Designing a minibinder against a peptide-methionine (R)-S-oxide reductase

The surface in question is a patch of strands, bordered by loops, on the peptide-methionine (R)-S-oxide reductase from Paracoccaceae. It presents a mixture of hydrophobic and polar side chains. All structures and binding effects described here come from computation, not from measurement.

Target sequence: MSPTSSSGGGQTELPASSDLWTETRPGTYGCGGCNLHVYSSEWRVPLDKGWVFFAHSEPNTVLTGIDSPQEAYGMDPNAPGNMIEVHCRRCGSHLGHILLVEGEPLHCINGRSLTFEPRDT

Starting binder sequence: QVIEIDVDDLTLIELFEELRPYLESGKAKIFAEQNENNRYTFFVGTNDEKILKEIYEEIYDVLQ

Predicted structure:
């Protein structure tokens, strides 16, 4: 199967780069690089913005860093907090950012950076 | 050489904003880790004692 004609390497970090932002099932989110349990469905904030939004990480699983907010399409690159990068504490894989969304500090995570394991209801 | 404090999520963002010149210039290394709920352990360090004192004063002002 051919990839879509519109895909490009530098565009994979845009909002809606995976389907996980639409995921609604209870479950756990792991780091895509090492599968450390970094987020849980109970902290999801449901926004239709193409990123996976969480109010919290799992304790002691992610660290902040600094980068350009080039992945934060639709967000002001100069907005307060846009430079706060989040990566997996264990393997260092980039996950996303912490930023203000309508006055609320949220973890704004690339769906491509996560795995998901549904939990039975 | 390292300042370590526990802050809430809004204070975390304010600290990154106030300390941005040190972050962008590389004069200090700053990171945080979420520890519980809306709380973060915020770390900032530098090998320059003058810069550390300046950062301490900025942090003190934010925490008022």

The 64-residue starting binder, which the model cannot place reliably on the target, is the first running best. Each variant is made from the running best and compared with it. Replacements always refer to binder residues.

1. Q: What does F16R/R20I do in the binder's first helix? A: The variant is computed to be unfavorable. It trades an aromatic ring for a positive charge at position 16, and a positive charge for a branched hydrocarbon at 20. Neither version has a dependable placement, so contacts cannot explain the result. The starting design stays.

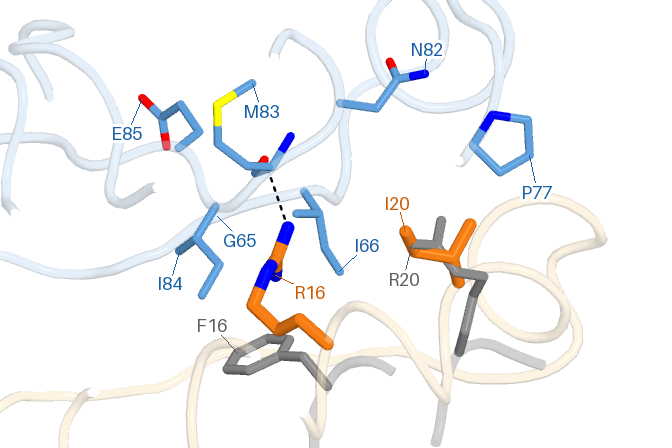
F16R/R20I near target G65, I66, N82 and I84, with old side chains in gray, new ones in orange and target residues in blue. Each close-up shows one of several predicted models, with close polar atoms joined by dashes; the text follows the consensus of the predictions, so the two can differ.

2. Q: How does E33D/Y40Q fare in the second and third strands? A: This pair is computed to be unfavorable and is dropped. It shortens the acid at 33 and swaps the ring at 40 for an amide. The binding arrangement remains uncertain, leaving no contacts to interpret.

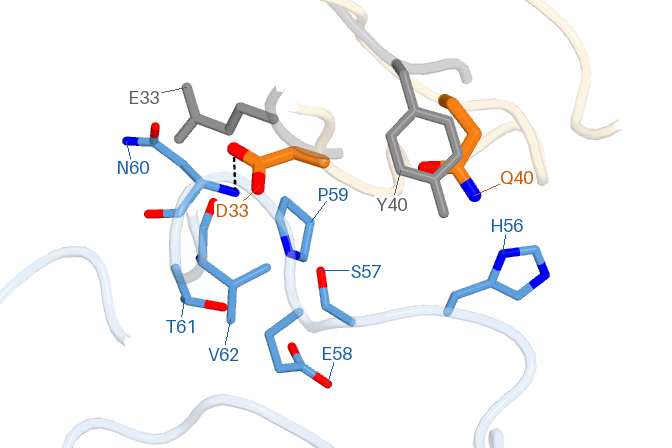
E33D/Y40Q with the target stretch from H56 to V62.

3. Q: What about D9S/I13V/F16L/E33K? A: Together these replacements are computed to be unfavorable. Three side chains in the first helix shrink, and the charge at strand position 33 reverses. The model still finds no convincing way to seat the binder, so the cause is unclear and the start remains the running best.

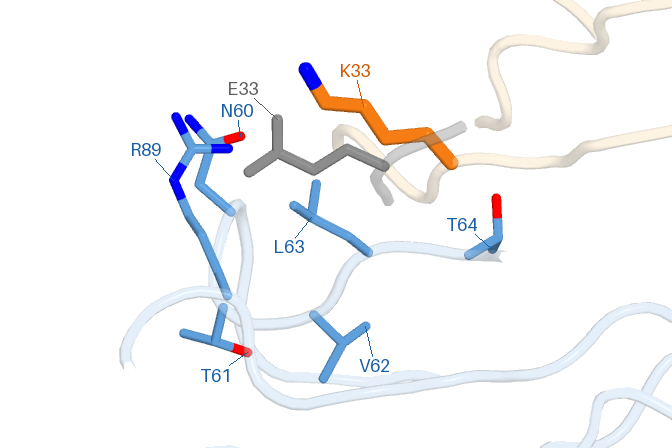
E33K with target N60, L63, T64 and R89.

4. Q: What follows from E17M/L23T/A32G/E33L? A: The combination is computed to be favorable and becomes the running best. A defined interface appears. In the binder's second strand, G32 hydrogen-bonds backbone to backbone with target T64, while L33 rests against target N60, L63 and R89. From the helix, M17 grazes target G81 and T23 grazes target I66. Leucine plausibly suits the nonpolar L63 better than the charged residues tried at 33, but no replacement is tested alone.

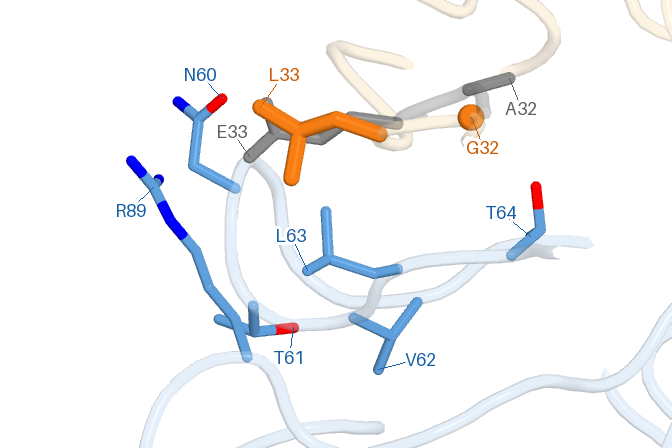
E33L and A32G with target N60, L63, T64 and R89.

5. Q: How does the second strand respond to G32A/Q34E? A: The effect is computed to be strongly favorable, and both replacements carry forward. Alanine keeps the backbone bonds to target T64, so these do not require glycine. Like Q34, E34 lies against target H56 and pairs with the backbone of N60. It gives up a hydrogen bond to target H107 but forms new ones to H56 and to S57, including the S57 backbone. Binder I13 also reaches target I98. The carboxylate probably suits this loop's hydrogen-bond donors, and alanine may steady the strand, but their contributions cannot be separated.

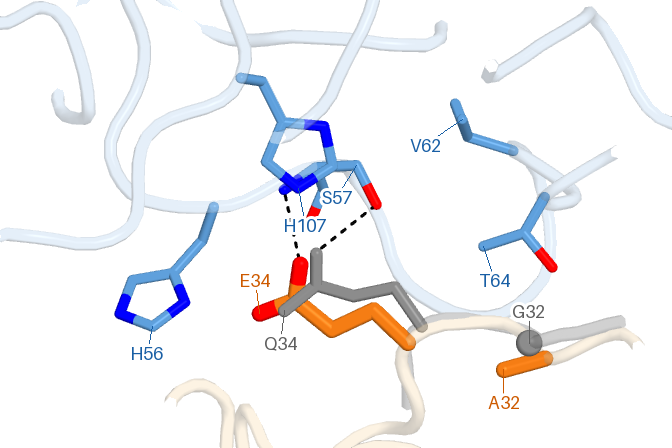
Q34E/G32A with target H56, S57, T64 and H107.

6. Q: What happens with N35M alone? A: It is computed to be strongly unfavorable and is discarded. N35, in the second strand, only brushes target P59 and N60, yet with methionine the binder loses its reliable placement. Such light contacts do not explain so large an effect. Asparagine may help shape the end of the strand.

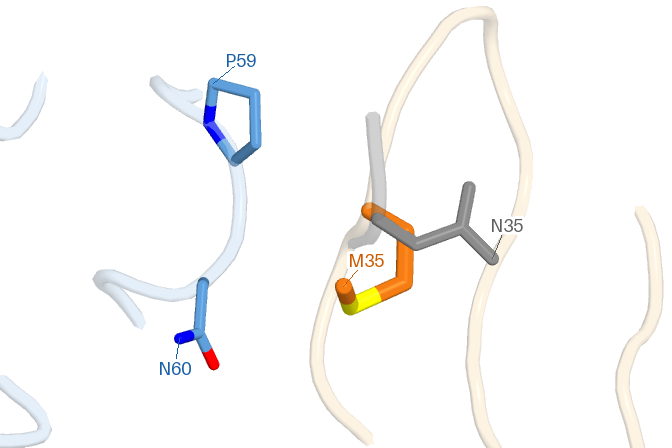
N35M beside target P59 and N60.

7. Q: What comes of F16W/F31Y? A: The pair is computed to be roughly neutral, so the running best stands. In the helix, F16 lies against target T64 and I84, whereas W16 lies against G65 and I84. Strand position 31 touches the target only lightly with either ring. Binder L12 gains target I84 as I13 loses target I98. There seems to be room for a larger aromatic at 16, without evident benefit.

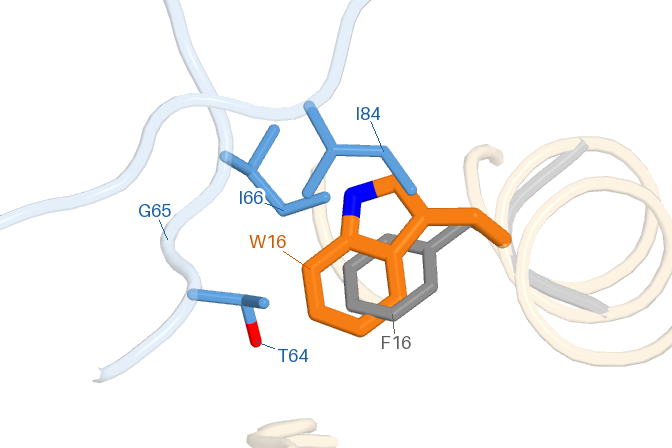
F16W with target T64, G65, I66 and I84.

8. Q: Where does F16L/E36N lead? A: This variant is computed to be markedly unfavorable and is set aside. L16 keeps target I84 and exchanges T64 for I66. In the binder's loop, E36 rests on target P59, but the shorter N36 makes no lasting contact. Binder I13 also loses target I98, while R20, F31 and L33 gain contacts. Losing the ring, the loop contact or both may account for the decline.

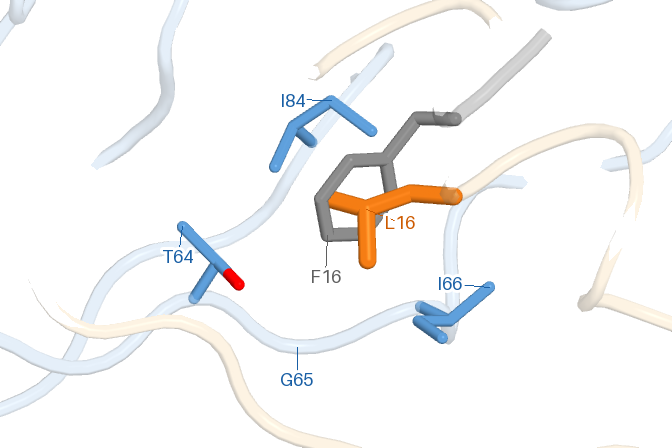
F16L with target T64, G65, I66 and I84.

9. Q: What is the effect of A32L/N35L in the second strand? A: It is computed to be strongly unfavorable, and neither replacement is kept. The binder can no longer be placed with confidence, so the pairing of A32 with target T64 is no longer established. Leucine might crowd that pairing. However, replacing N35 alone is already very costly in variant 6, so position 32 need not be responsible.

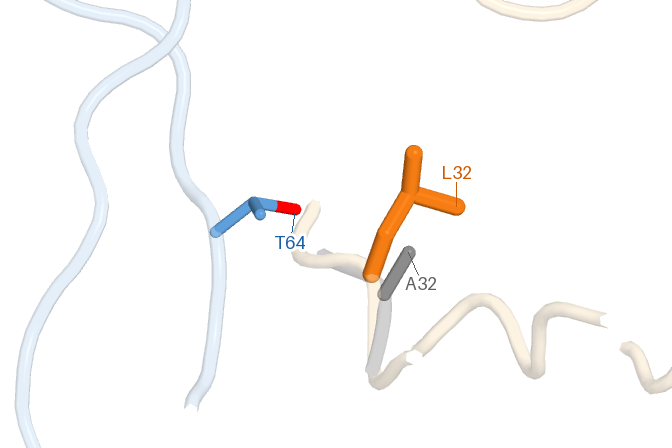
A32L beside target T64.

10. Q: How does F16Y/M17E play out in the helix? A: These replacements are computed to be favorable, giving a new running best. Y16 retains phenylalanine's contact with target I84 and adds hydrogen bonds to T64 and the G65 backbone. The restored E17 settles against target N82, whereas M17 only skimmed G81. Binder L12 also gains target I84. Tyrosine's ring and hydroxyl seem well matched to this partly polar spot, though E17 may share the credit.

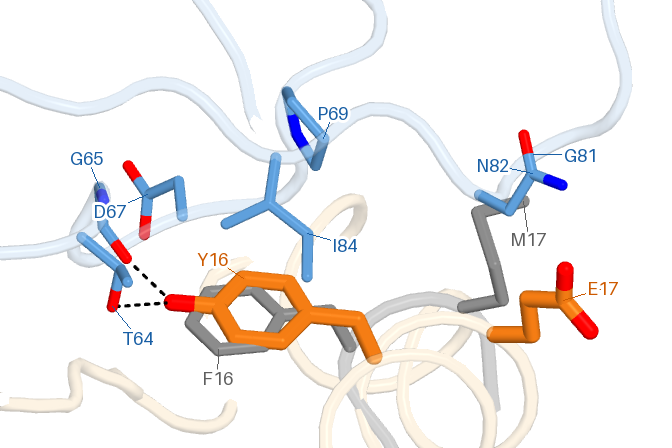
F16Y/M17E with target T64, G65, G81, N82 and I84.

11. Q: What does E17K/T23V/E24L/E34D bring? A: The set is computed to be unfavorable and is not adopted. In the helix, K17 loses target N82, although V23 and L24 make closer contact, with target I66 and P69 respectively. Binder Y16 loses its bond to the target G65 backbone, and R20 gains one to the M83 backbone. In the strand, D34 still bonds to target S57 and N60 and now touches V62, but loses H56 and the S57 backbone. Aspartate may be too short to span this loop, though the other replacements blur that inference.

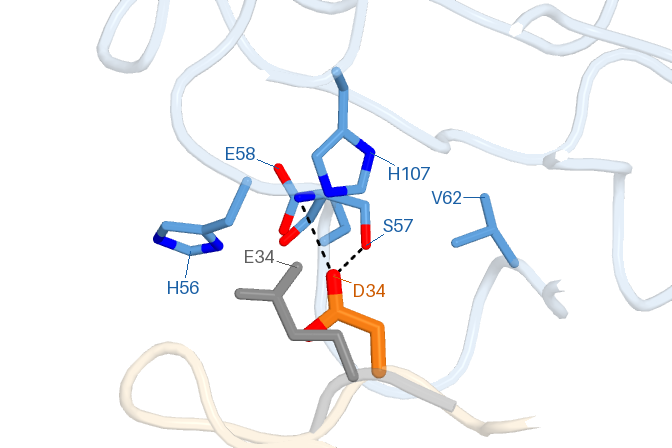
E34D with target H56, S57, V62 and H107.

12. Q: How about D9V/K29L? A: The outcome is computed to be strongly unfavorable, leaving the running best unchanged. At helix position 9, valine touches target P105 just as aspartate does. At strand position 29, leucine loses lysine's contact with target I66 and its salt bridge to D67. Binder I13 also loses target I98 and P105, and Y16 loses its G65 bond despite gaining other contacts. The helix may be shifting, but either replacement could be responsible.

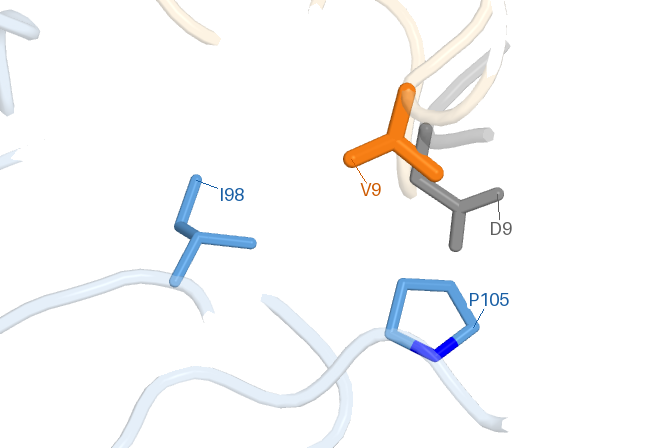
D9V with target I98 and P105.

13. Q: What does K29E do by itself? A: The charge reversal is computed to be favorable and joins the running best. E29 has no persistent target contact, so the I66 contact and D67 salt bridge disappear. Binder Y16 gains target I66 but loses its G65 bond, and I13 loses target I98. These contacts do not explain the gain. They do suggest that losing the salt bridge is not enough to explain variant 12.

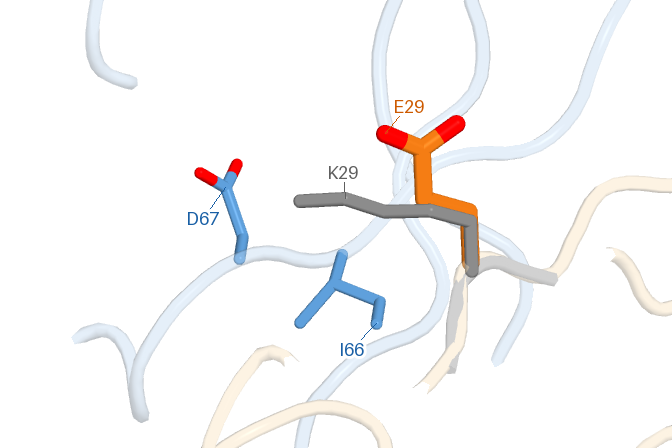
K29E with target I66 and D67.

14. Q: How does the helix take D9I/Y16L? A: This pair is computed to be sharply unfavorable and is dropped. I9 touches target I98 as well as P105, but L16 keeps only I84, giving up tyrosine's I66 contact and T64 hydrogen bond. Binder L12, I13 and T23 lose contacts too, while E34 gains a bond to target H107. The result echoes the earlier variants with leucine at 16 or a branched hydrocarbon at 9, without isolating either.

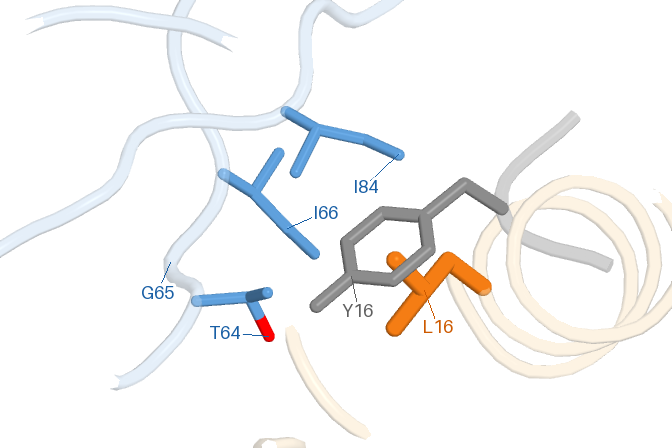
Y16L with target T64, G65, I66 and I84.

15. Q: What results from Y16M/I30V/E34A/E36P? A: The combination is computed to be strongly unfavorable, so the running best holds. No dependable binding arrangement remains. Methionine lacks the hydroxyl that bonds to target T64, and alanine lacks the carboxylate that engages H56 and S57. Valine shortens the strand residue touching target I66, and proline constrains the binder loop beside P59. Several losses probably add up.

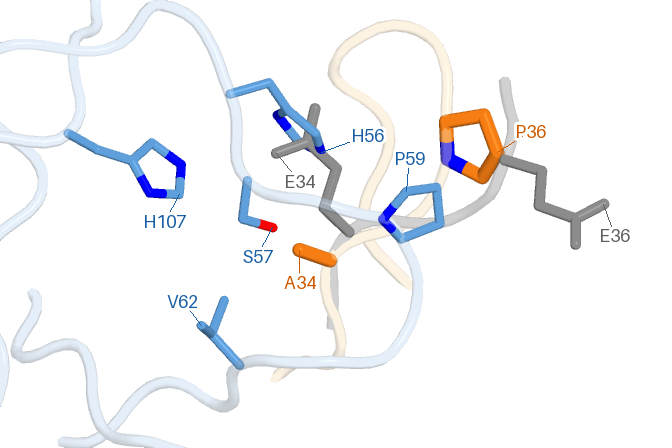
E34A/E36P with target H56, S57, P59 and H107.

16. Q: What does L12I change in the helix? A: Its effect is computed to be about neutral, and leucine stays. L12 sits against target I84, which isoleucine only grazes, while binder Y16 gains contact with target T64. Position 12 appears to tolerate this change in hydrophobic shape.

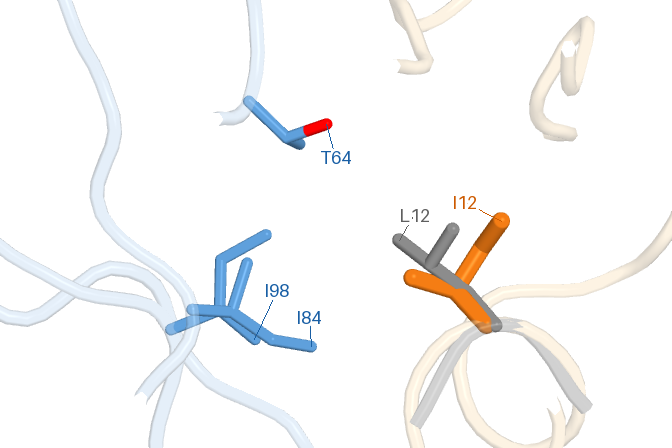
L12I with target T64, I84 and I98.

The overall best design is variant 13, which is computed to be far more favorable than the start and has a confidently predicted interface. Its net replacements are F16Y/L23T/K29E/E33L/Q34E.

Final binder sequence: QVIEIDVDDLTLIELYEELRPYTESGKAEIFALENENNRYTFFVGTNDEKILKEIYEEIYDVLQ

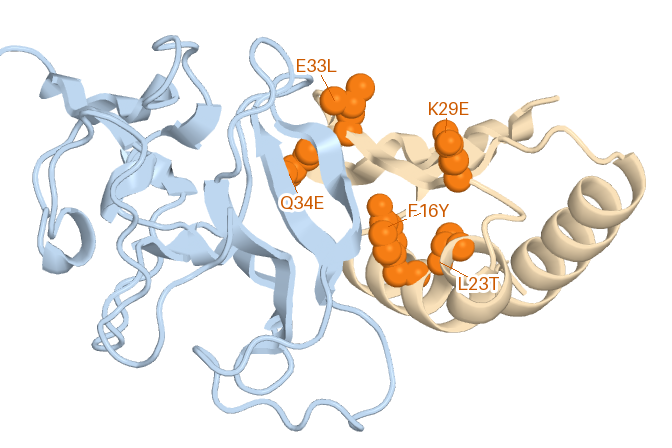
The whole final complex, with the target in pale blue, the binder in pale orange and side chains that differ from the start as orange spheres.

What does this target want from a binder? The predictions favor a strand that pairs with the target backbone at T64 and N60. Along it, they favor a small residue at binder position 32, leucine at 33 against target L63, and glutamate at 34 reaching target H56 and S57. Beyond these, they favor keeping N35, along with E36 against target P59 and Y40 against target I98 and H107.

In the helix, the predictions favor an aromatic at 16, with tyrosine covering target I66 and I84 while bonding to T64. Hydrophobic binder residues at 10, 12 and 13 together cover target I84, L100 and P105. Glutamate is preferred at strand position 29, although it makes no steady contact.

The clearest replacement to avoid is methionine at 35. The predictions also lean against nonaromatic residues at 16, shorter side chains at 34 and branched hydrocarbons at 9, though each of these appears only alongside other replacements.